The target is a DNA topoisomerase (ATP-hydrolyzing) from an unclassified Streptomyces, possibly just one domain of it.

Target sequence: MSLTDKRPERPVRYHHTDGLRAYVAHLNPYPPSLVHSPAIAFESENEDQTIFAQVAMQWNTWPPGELRSFANSTRTHEGGAHEQGFRTALTDLVNDYARRQRHLSADDEDITAEAAHEGLTAVVSVKLARPVFEGSTRTRLSNPEADAYVQKVVRQHLTDWLDHHPHDAAAIIRHILNSSTGRGME

Starting nanobody, numbered sequentially along the chain: QVQLVESGGGLVQTGGSLRLSCAASGRTFSNSTMGWFRQAPGKEREFVSSIFWGARPTFYANSVKGRFTISRDNAKNTVYLQMNSLKAEDTAVYYCAAAPEPTPFLSEPHGYDYWGQGTQVTVSS

Predicted complex (target, then binder):
């Protein structure tokens, strides 16, 4: 099901990742502090076409980054399932990549979620046929399928990106590891 | 009171050029996303072009890419659409739109809070 025709607000797909990349760059306006450029961006729709996910992200050395999320083009100020899926997948994937590329040895501790997100500016957008929000507002998305699907999309596309951009991937991992040692953002 | 006023529409022959202007008043939109949409009779309003914060980056619908150029003049609080190599299918009412806060949803009408009244562009052979 590609977003049903009984929905008057069906998403129209123009320039999806370009808009997200521009938005991330807007939130992160300090070019000398960028760990990599351009921003990473990808999108995917599930097989039965009930959920569409778009993600963009970029690390900087300063200032602290920001994660923003959207459901059906509306800002989810309190986050929810799609943000949780992103955070979980990112942390796992950064650890897997760092160990696979031998930036971490067997005796090193895992990279924490906090370290993996240090200086990360990111946007997570999902479009769902039937979004469920907590409370009477559209401020926190509760659909469990958004968690699962965002994890799948992030694991697939970010792993592929890191493998095809080893110079930038190494810079990202080094930034994360330097942040976790507390040596600062000099 | 925020207002967007389009101008510069008219009748032009195929292959010709027009420049549309959208003057904003009531607030400054220098850090806003501004966009152009169009609607032909009996059709849905469709995305034409947008310009994200400041003067860059710019975005275009595939049907106008290479022919249309969006730009802005922050001193005049005005956005422009230069339309070259016009075709009959470009005939429509053209609307200016503004999102006071930046939005990643540049091609979606729901991403814009303010709309102009529109200016007619007619391309004849």
């Amino acid at each position: 099901m590609s977003l049903t025709d009984k929905r008057p607000e069906r998403p129209v797909r123009y320039h999806h990742t370009d808009g997200l990349r521009a938005y991330v760059a807007h939130l992160n306006p300090y070019p000398p502090s960028l760990v990599h450029s351009p921003a990473i961006a990808f999108e995917s729709e599930n097989e039965d076409q009930t959920i569409f996910a778009q993600v963009a992200m970029q690390w900087n050395t300063w200032p602290p980054g920001e994660l923003r999320s959207f459901a059906n083009s509306t800002r989810t100020h309190e986050g929810g399932a799609h943000e949780q899926g992103f955070r979980t997948a990112l942390t796992d994937l950064v650890n897997d990549y760092a160990r696979r590329q031998r930036h971490l040895s067997a005796d090193d501790e895992d990279i924490t979620a906090e370290a993996a997100h240090e200086g990360l500016t990111a946007v997570v957008s999902v479009k769902l046929a039937r979004p469920v929000f907590e409370g009477s507002t559209r401020t926190r998305l509760s659909n469990p399928e958004a968690d699962a699907y965002v994890q799948k999309v992030v694991r697939q596309h970010l792993t592929d990106w890191l493998d095809h951009h080893p110079h930038d991937a190494a810079a990202i991992i080094r930034h994360i590891l330097n942040s976790s040692t507390g040596r600062g953002m000099e | 009171q925020v207002q967007l006023v389009e101008s510069g529409g008219g009748l032009v022959q195929t292959g010709g050029s027009l420049r549309l202007s959208c003057a904003a008043s009531g607030r400054t939109f220098s850090n806003s996303t501004m966009g152009w949409f169009r609607q032909a009779p009996g059709k849905e309003r469709e995305f034409v072009s947008s310009i994200f914060w400041g003067a860059r980056p710019t975005f275009y619908a595939n049907s106008v890419k290479g022919r249309f150029t969006i730009s802005r003049d922050n001193a005049k609080n005005t956005v422009y659409l230069q339309m070259n190599s016009l075709k009959a299918e470009d005939t429509a009412v053209y609307y200016c739109a503004a999102a006071p806060e930046p939005t990643p949803f540049l091609s979606e009408p729901h991403g814009y809070d303010y709309w102009g009244q529109g200016t007619q562009v007619t391309v004849s052979s």

All structures and binding effects here are computed, so experiments might show something different.

The first mutant carries P102V in the binder's CDR3, where the proline rests against Y23 and H26 of a target helix. The predicted annotation for P102V is affinity-enhancing, and it becomes the running best. Valine touches the same two residues, so the contacts alone do not explain the gain. Its branched side chain may fit the rings better, or the loop may relax without proline's constraint.

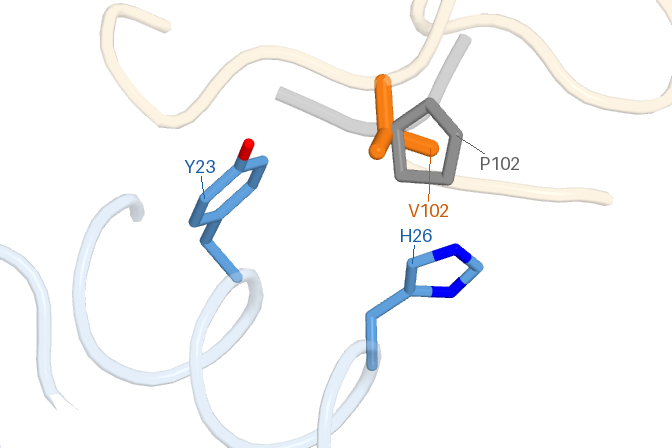
P102V beside target Y23 and H26, with the old side chain gray, the new one orange and the target's residues blue. Here and below, any dashes link polar atoms that lie close in one sampled model; the text counts only contacts that most of the models share.

Next door, T103S changes a threonine that only grazes target Y23. Carrying T103S, the nanobody is probably a weaker binder than the running best, so threonine stays. Serine still grazes Y23, but binder F52 loses its contact with target H26. Removing the methyl group may subtly change how the loops settle together.

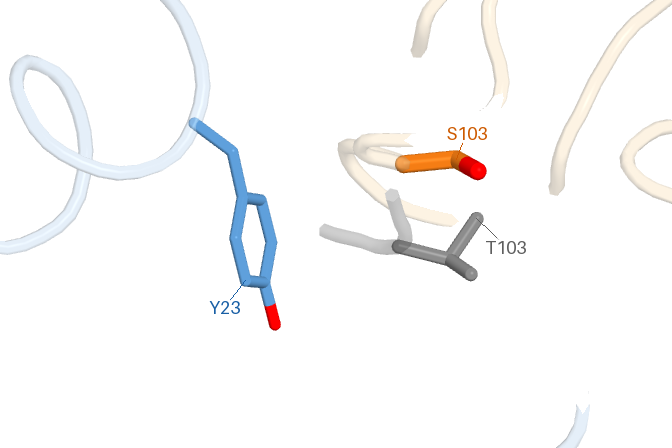
T103S beside target Y23.

In CDR2, F52M replaces a ring that lies against the target helix at A22, Y23 and H26. The binder bearing F52M is predicted to stick better than the running best, and takes its place. Methionine keeps A22 and Y23 and trades H26 for G19, while binder L106 eases away from G19. A flexible hydrophobic chain may follow this helical surface more closely than a rigid ring.

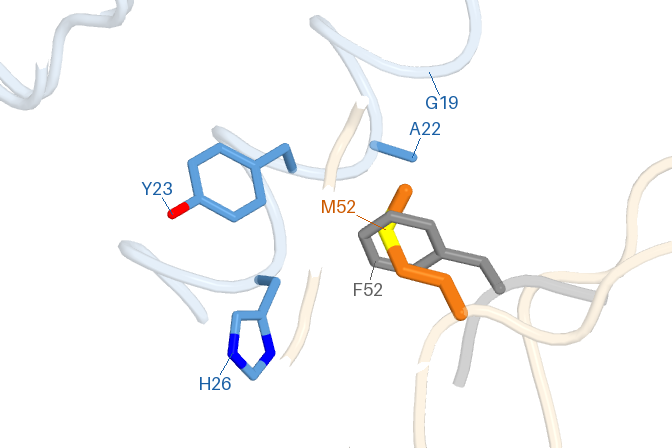
F52M with target G19, A22, Y23 and H26.

H110F alters a CDR3 histidine that has no stable contact with the target. Its predicted annotation is affinity-neutral, and it is not kept. Phenylalanine brushes target N72 and T74, and binder L106 and S107 settle against target G19 and Y14, respectively. These additions apparently count for little.

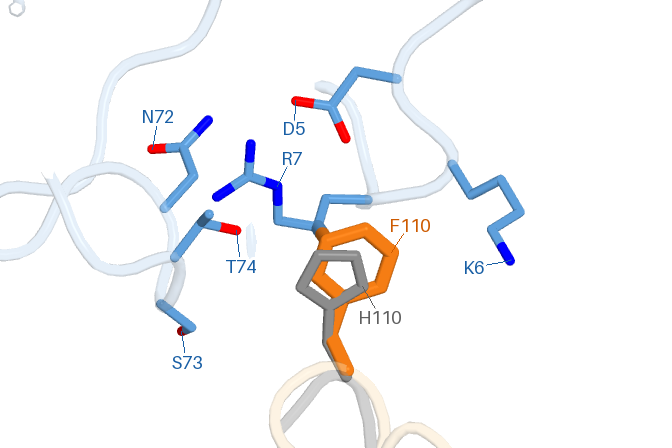
H110F with nearby target residues, including N72, S73 and T74.

F105V shrinks a CDR3 side chain that sits against target F70, S73 and S125. Carrying F105V, the nanobody is probably a much weaker binder than the running best, and phenylalanine stays. The mutant has no reliably modelled binding position. Valine is likely too short to cover this patch, which suggests that the ring anchors the loop.

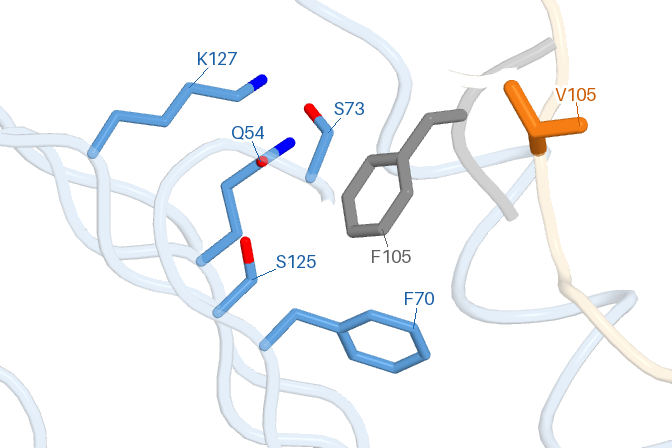
F105V laid onto the earlier design's pose, with target F70, S73, S125 and their neighbors.

V102T/P104V/F105L/S107T changes much of CDR3 at once. Binder V102 meets target Y23 and H26, P104 meets L20, Y23 and F70, F105 covers its patch around F70, and S107 skims Y14. The binder bearing these mutations is predicted to stick far worse than the running best and is dropped. It cannot be placed on the target with confidence. Disturbing three hydrophobic contacts together is a plausible cause, though no single mutation can be blamed.

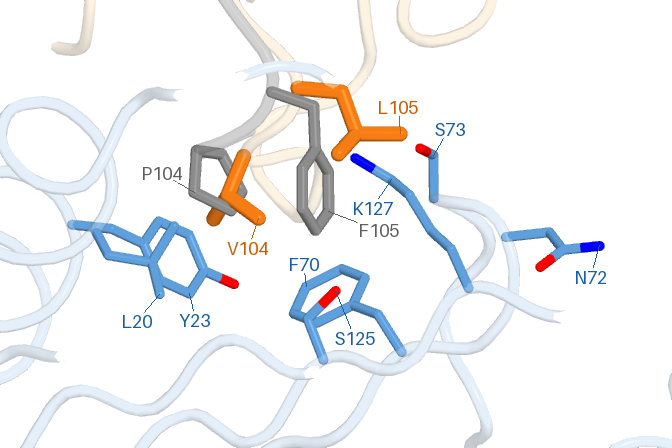
P104V and F105L laid onto the earlier design's pose, with target residues including L20, Y23 and F70.

S107Q lengthens the serine that skims target Y14. The predicted annotation for S107Q is affinity-neutral, so the running best is unchanged. Glutamine skims target H15 instead, seemingly swapping one marginal contact for another.

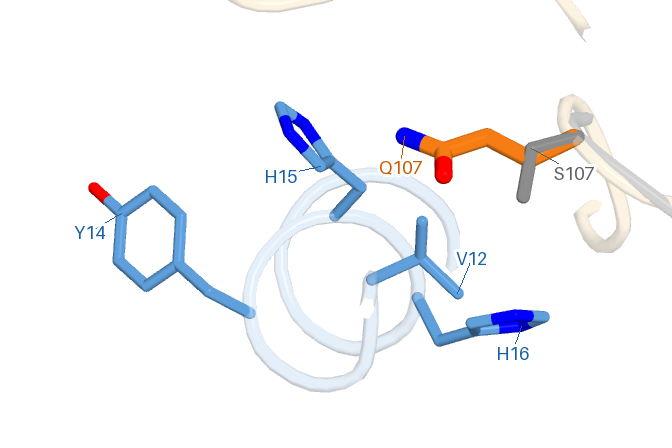
S107Q with target V12, Y14, H15 and H16.

M52V/W53A/T103I/F105W spans two loops. Binder M52 lies against target G19, A22 and Y23, W53 against H26, and F105 against F70, S73 and S125, while T103 grazes Y23. Carrying this set, the nanobody is probably a far weaker binder than the running best, and none of it is kept. The binder shifts, and V52, A53 and I103 make only glancing contacts. W105 holds F70 and S73 but loses S125, and binder L106 gains G19. Trimming CDR2 may weaken the hold on the helix, but the bulkier CDR3 residues could also contribute.

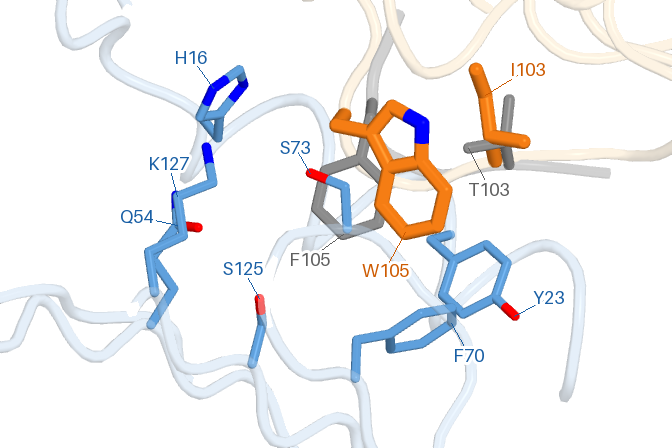
F105W and T103I with target residues including Y23, F70, S73 and S125.

L106Y replaces a CDR3 leucine that only just reaches target G19. The binder bearing L106Y is expected to stick better than the running best and succeeds it. Tyrosine lies against target H16, D18 and G19 and hydrogen-bonds to D18, although binder M52 loses Y23. Glycine's lack of a side chain leaves room for a flat ring, and tyrosine's hydroxyl is a natural partner for aspartate, which likely explains the gain.

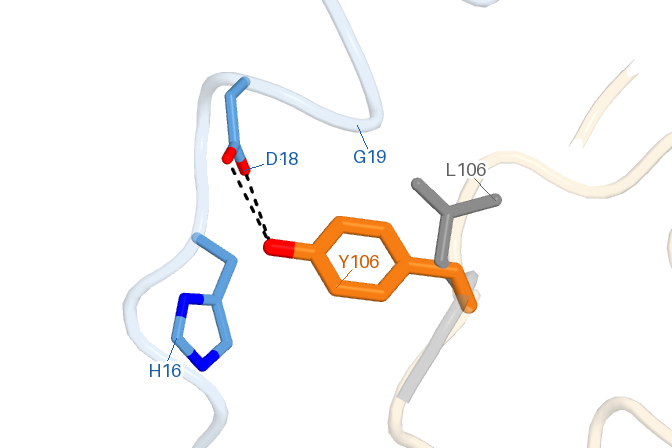
L106Y with target H16, D18 and G19.

P104R puts arginine where proline nestles among target L20, Y23 and F70. Its predicted annotation is strongly affinity-reducing, so proline stays. No dependable bound arrangement emerges. A long, charged side chain probably suits this hydrophobic niche poorly, and the loop also loses proline's rigidity.

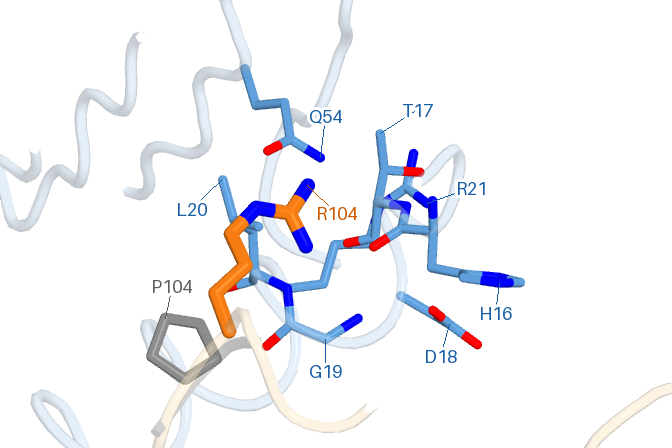
P104R laid onto the earlier design's pose, with target residues including G19, L20 and Q54.

Y112G removes a CDR3 ring that makes no lasting contact with the target. Carrying Y112G, the nanobody is probably a much weaker binder than the running best, and tyrosine is retained. Glycine makes no contact either, yet the binder moves. Its M52, P57 and F105 gain target Y23, A22 and L20, respectively, but F59 loses D18, and Y106 loses both H16 and its hydrogen bond to D18. Y112 may support the loop's shape from outside the interface.

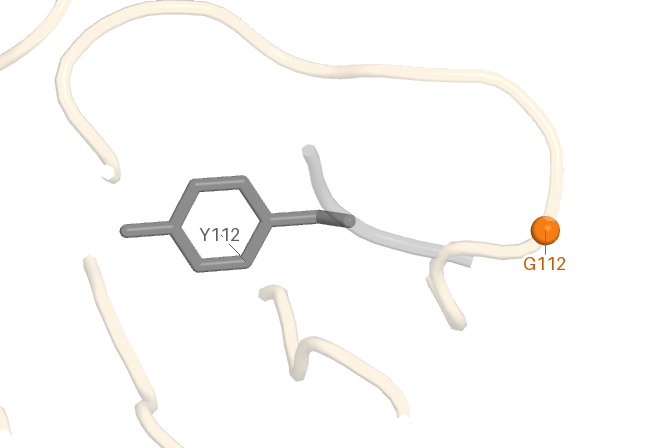
Y112G with the old binder laid onto the new pose and no target residue close enough to draw.

G54S adds a small side chain at a CDR2 position that does not engage the target. The binder bearing G54S is predicted to stick about as well as the running best, which stays. Serine finds no partner on the target either, consistent with the lack of effect.

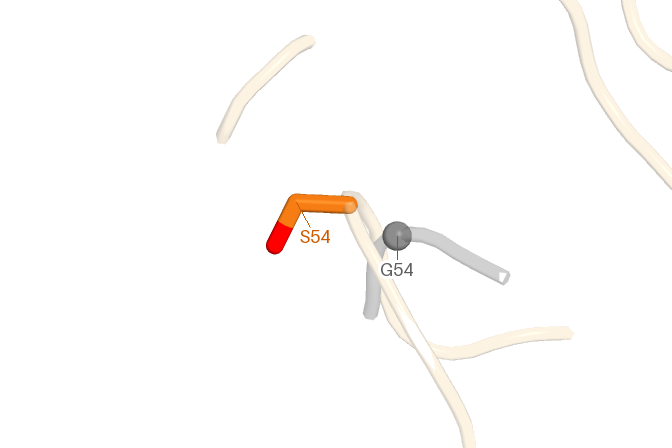
G54S, with no target residue close enough to draw.

G54S/R56G/P57Y/H110G combines that mutation with three others. Binder G54 and R56 have no steady partners, P57 brushes target A22, and H110 in this model brushes L3 and P8. The predicted annotation for the set is affinity-enhancing, and all four enter the running best. Y57 lies against target A22 and A25, while S54, G56 and G110 stay out of contact. A broad ring over two small alanines is an appealing explanation, but only G54S has been tried alone, so the credit cannot be assigned.

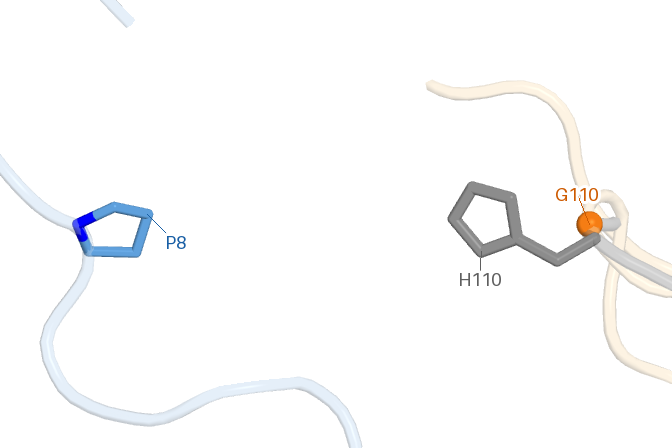
H110G near target P8.

W53T/V102M/Y106H/S107D alters four contacting residues. Binder W53 meets target H26, V102 meets Y23 and H26, Y106 covers H16, D18 and G19, and S107 by now hydrogen-bonds to H16. Carrying these mutations, the nanobody is probably a far weaker binder than the running best, and the set is discarded. M102 keeps valine's partners, and D107 touches target Y14 and H16, bonding to the latter. However, T53 loses H26, and H106 only grazes D18 and G19, without the hydrogen bond. These losses are plausible causes, though neither is isolated.

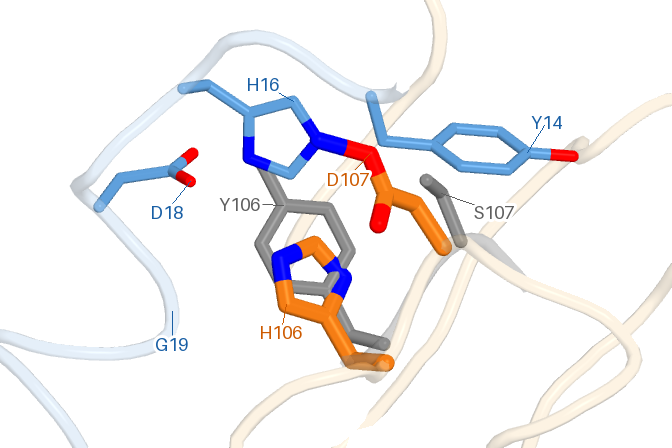
Y106H and S107D with target Y14, H16, D18 and G19.

In W53L/Y57W/T103K/E108P, the first three positions face the target helix: W53 at H26, Y57 at A22 and A25, and T103 lightly at Y23. Binder E108 touches target Y14 and H16, hydrogen-bonds to S73 and forms a salt bridge with K127. The binder bearing this set is expected to stick far worse than the running best, and is not carried forward. Its placement on the target is uncertain. Proline cannot reproduce glutamate's polar interactions and may distort the loop, but the other mutations could matter too.

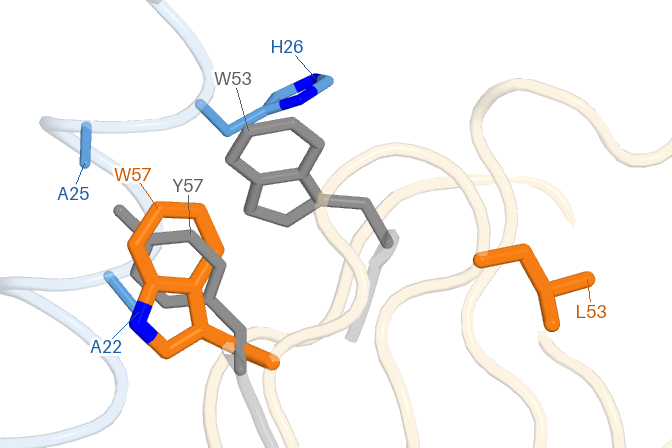
Y57W and W53L laid onto the earlier design's pose, with target A22, A25 and H26.

A99G/T103S/S107D/G111I stays within CDR3. Binder A99 and G111 lack stable contacts, T103 grazes target Y23, and S107 lies against H16, with hydrogen bonds that include a backbone one. The predicted annotation is affinity-enhancing, making this the running best. D107 keeps a hydrogen bond to H16 and gains Y14, I111 brushes target S73, S103 still grazes Y23, and G99 touches nothing. Binder W53, E108 and P109 lose their contacts with target H26, H16 and Y14, respectively. The contacts do not clearly explain the gain. T103S fared worse alone and S107D appeared in an unfavorable set, so the surrounding sequence may matter.

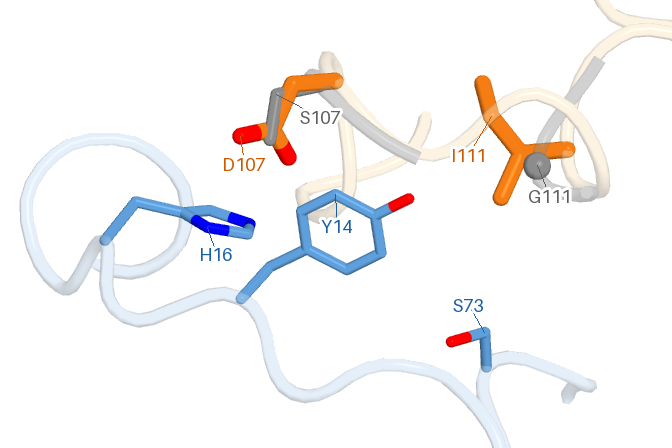
S107D and G111I with target Y14, H16 and S73.

This mutant is the best overall, with a confidently modelled interface and much better predicted binding than the start. It carries F52M/G54S/R56G/P57Y/A99G/P102V/T103S/L106Y/S107D/H110G/G111I.

Final sequence: QVQLVESGGGLVQTGGSLRLSCAASGRTFSNSTMGWFRQAPGKEREFVSSIMWSAGYTFYANSVKGRFTISRDNAKNTVYLQMNSLKAEDTAVYYCAAGPEVSPFYDEPGIYDYWGQGTQVTVSS

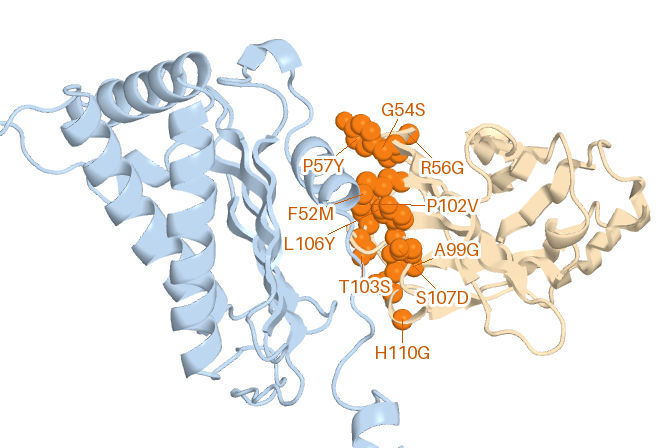
The whole final complex, with the target pale blue, the binder pale orange and side chains that differ from the start as orange spheres.

The predictions favor a binder that covers the target helix from D18 to H26 with hydrophobic side chains: flexible methionine at 52, valine at 102, and rings at 57 and 59 over the helix's small residues. Beside it, they favor compact P104 among target L20, Y23 and F70, and the ring of F105 against F70, S73 and S125.

Around that core, the favored design pairs polar groups with specific partners. Binder Y106 bonds to target D18 while covering G19, D107 bonds to H16, and E108 engages S73 and K127. Of these, only the tyrosine shows a predicted benefit as a single mutation.

The predictions argue against arginine at 104, a small side chain at 105, and glycine in place of Y112, even though that residue makes no steady contact. Replacing several core contacts at once also fares poorly, while adding only glancing contacts brings little.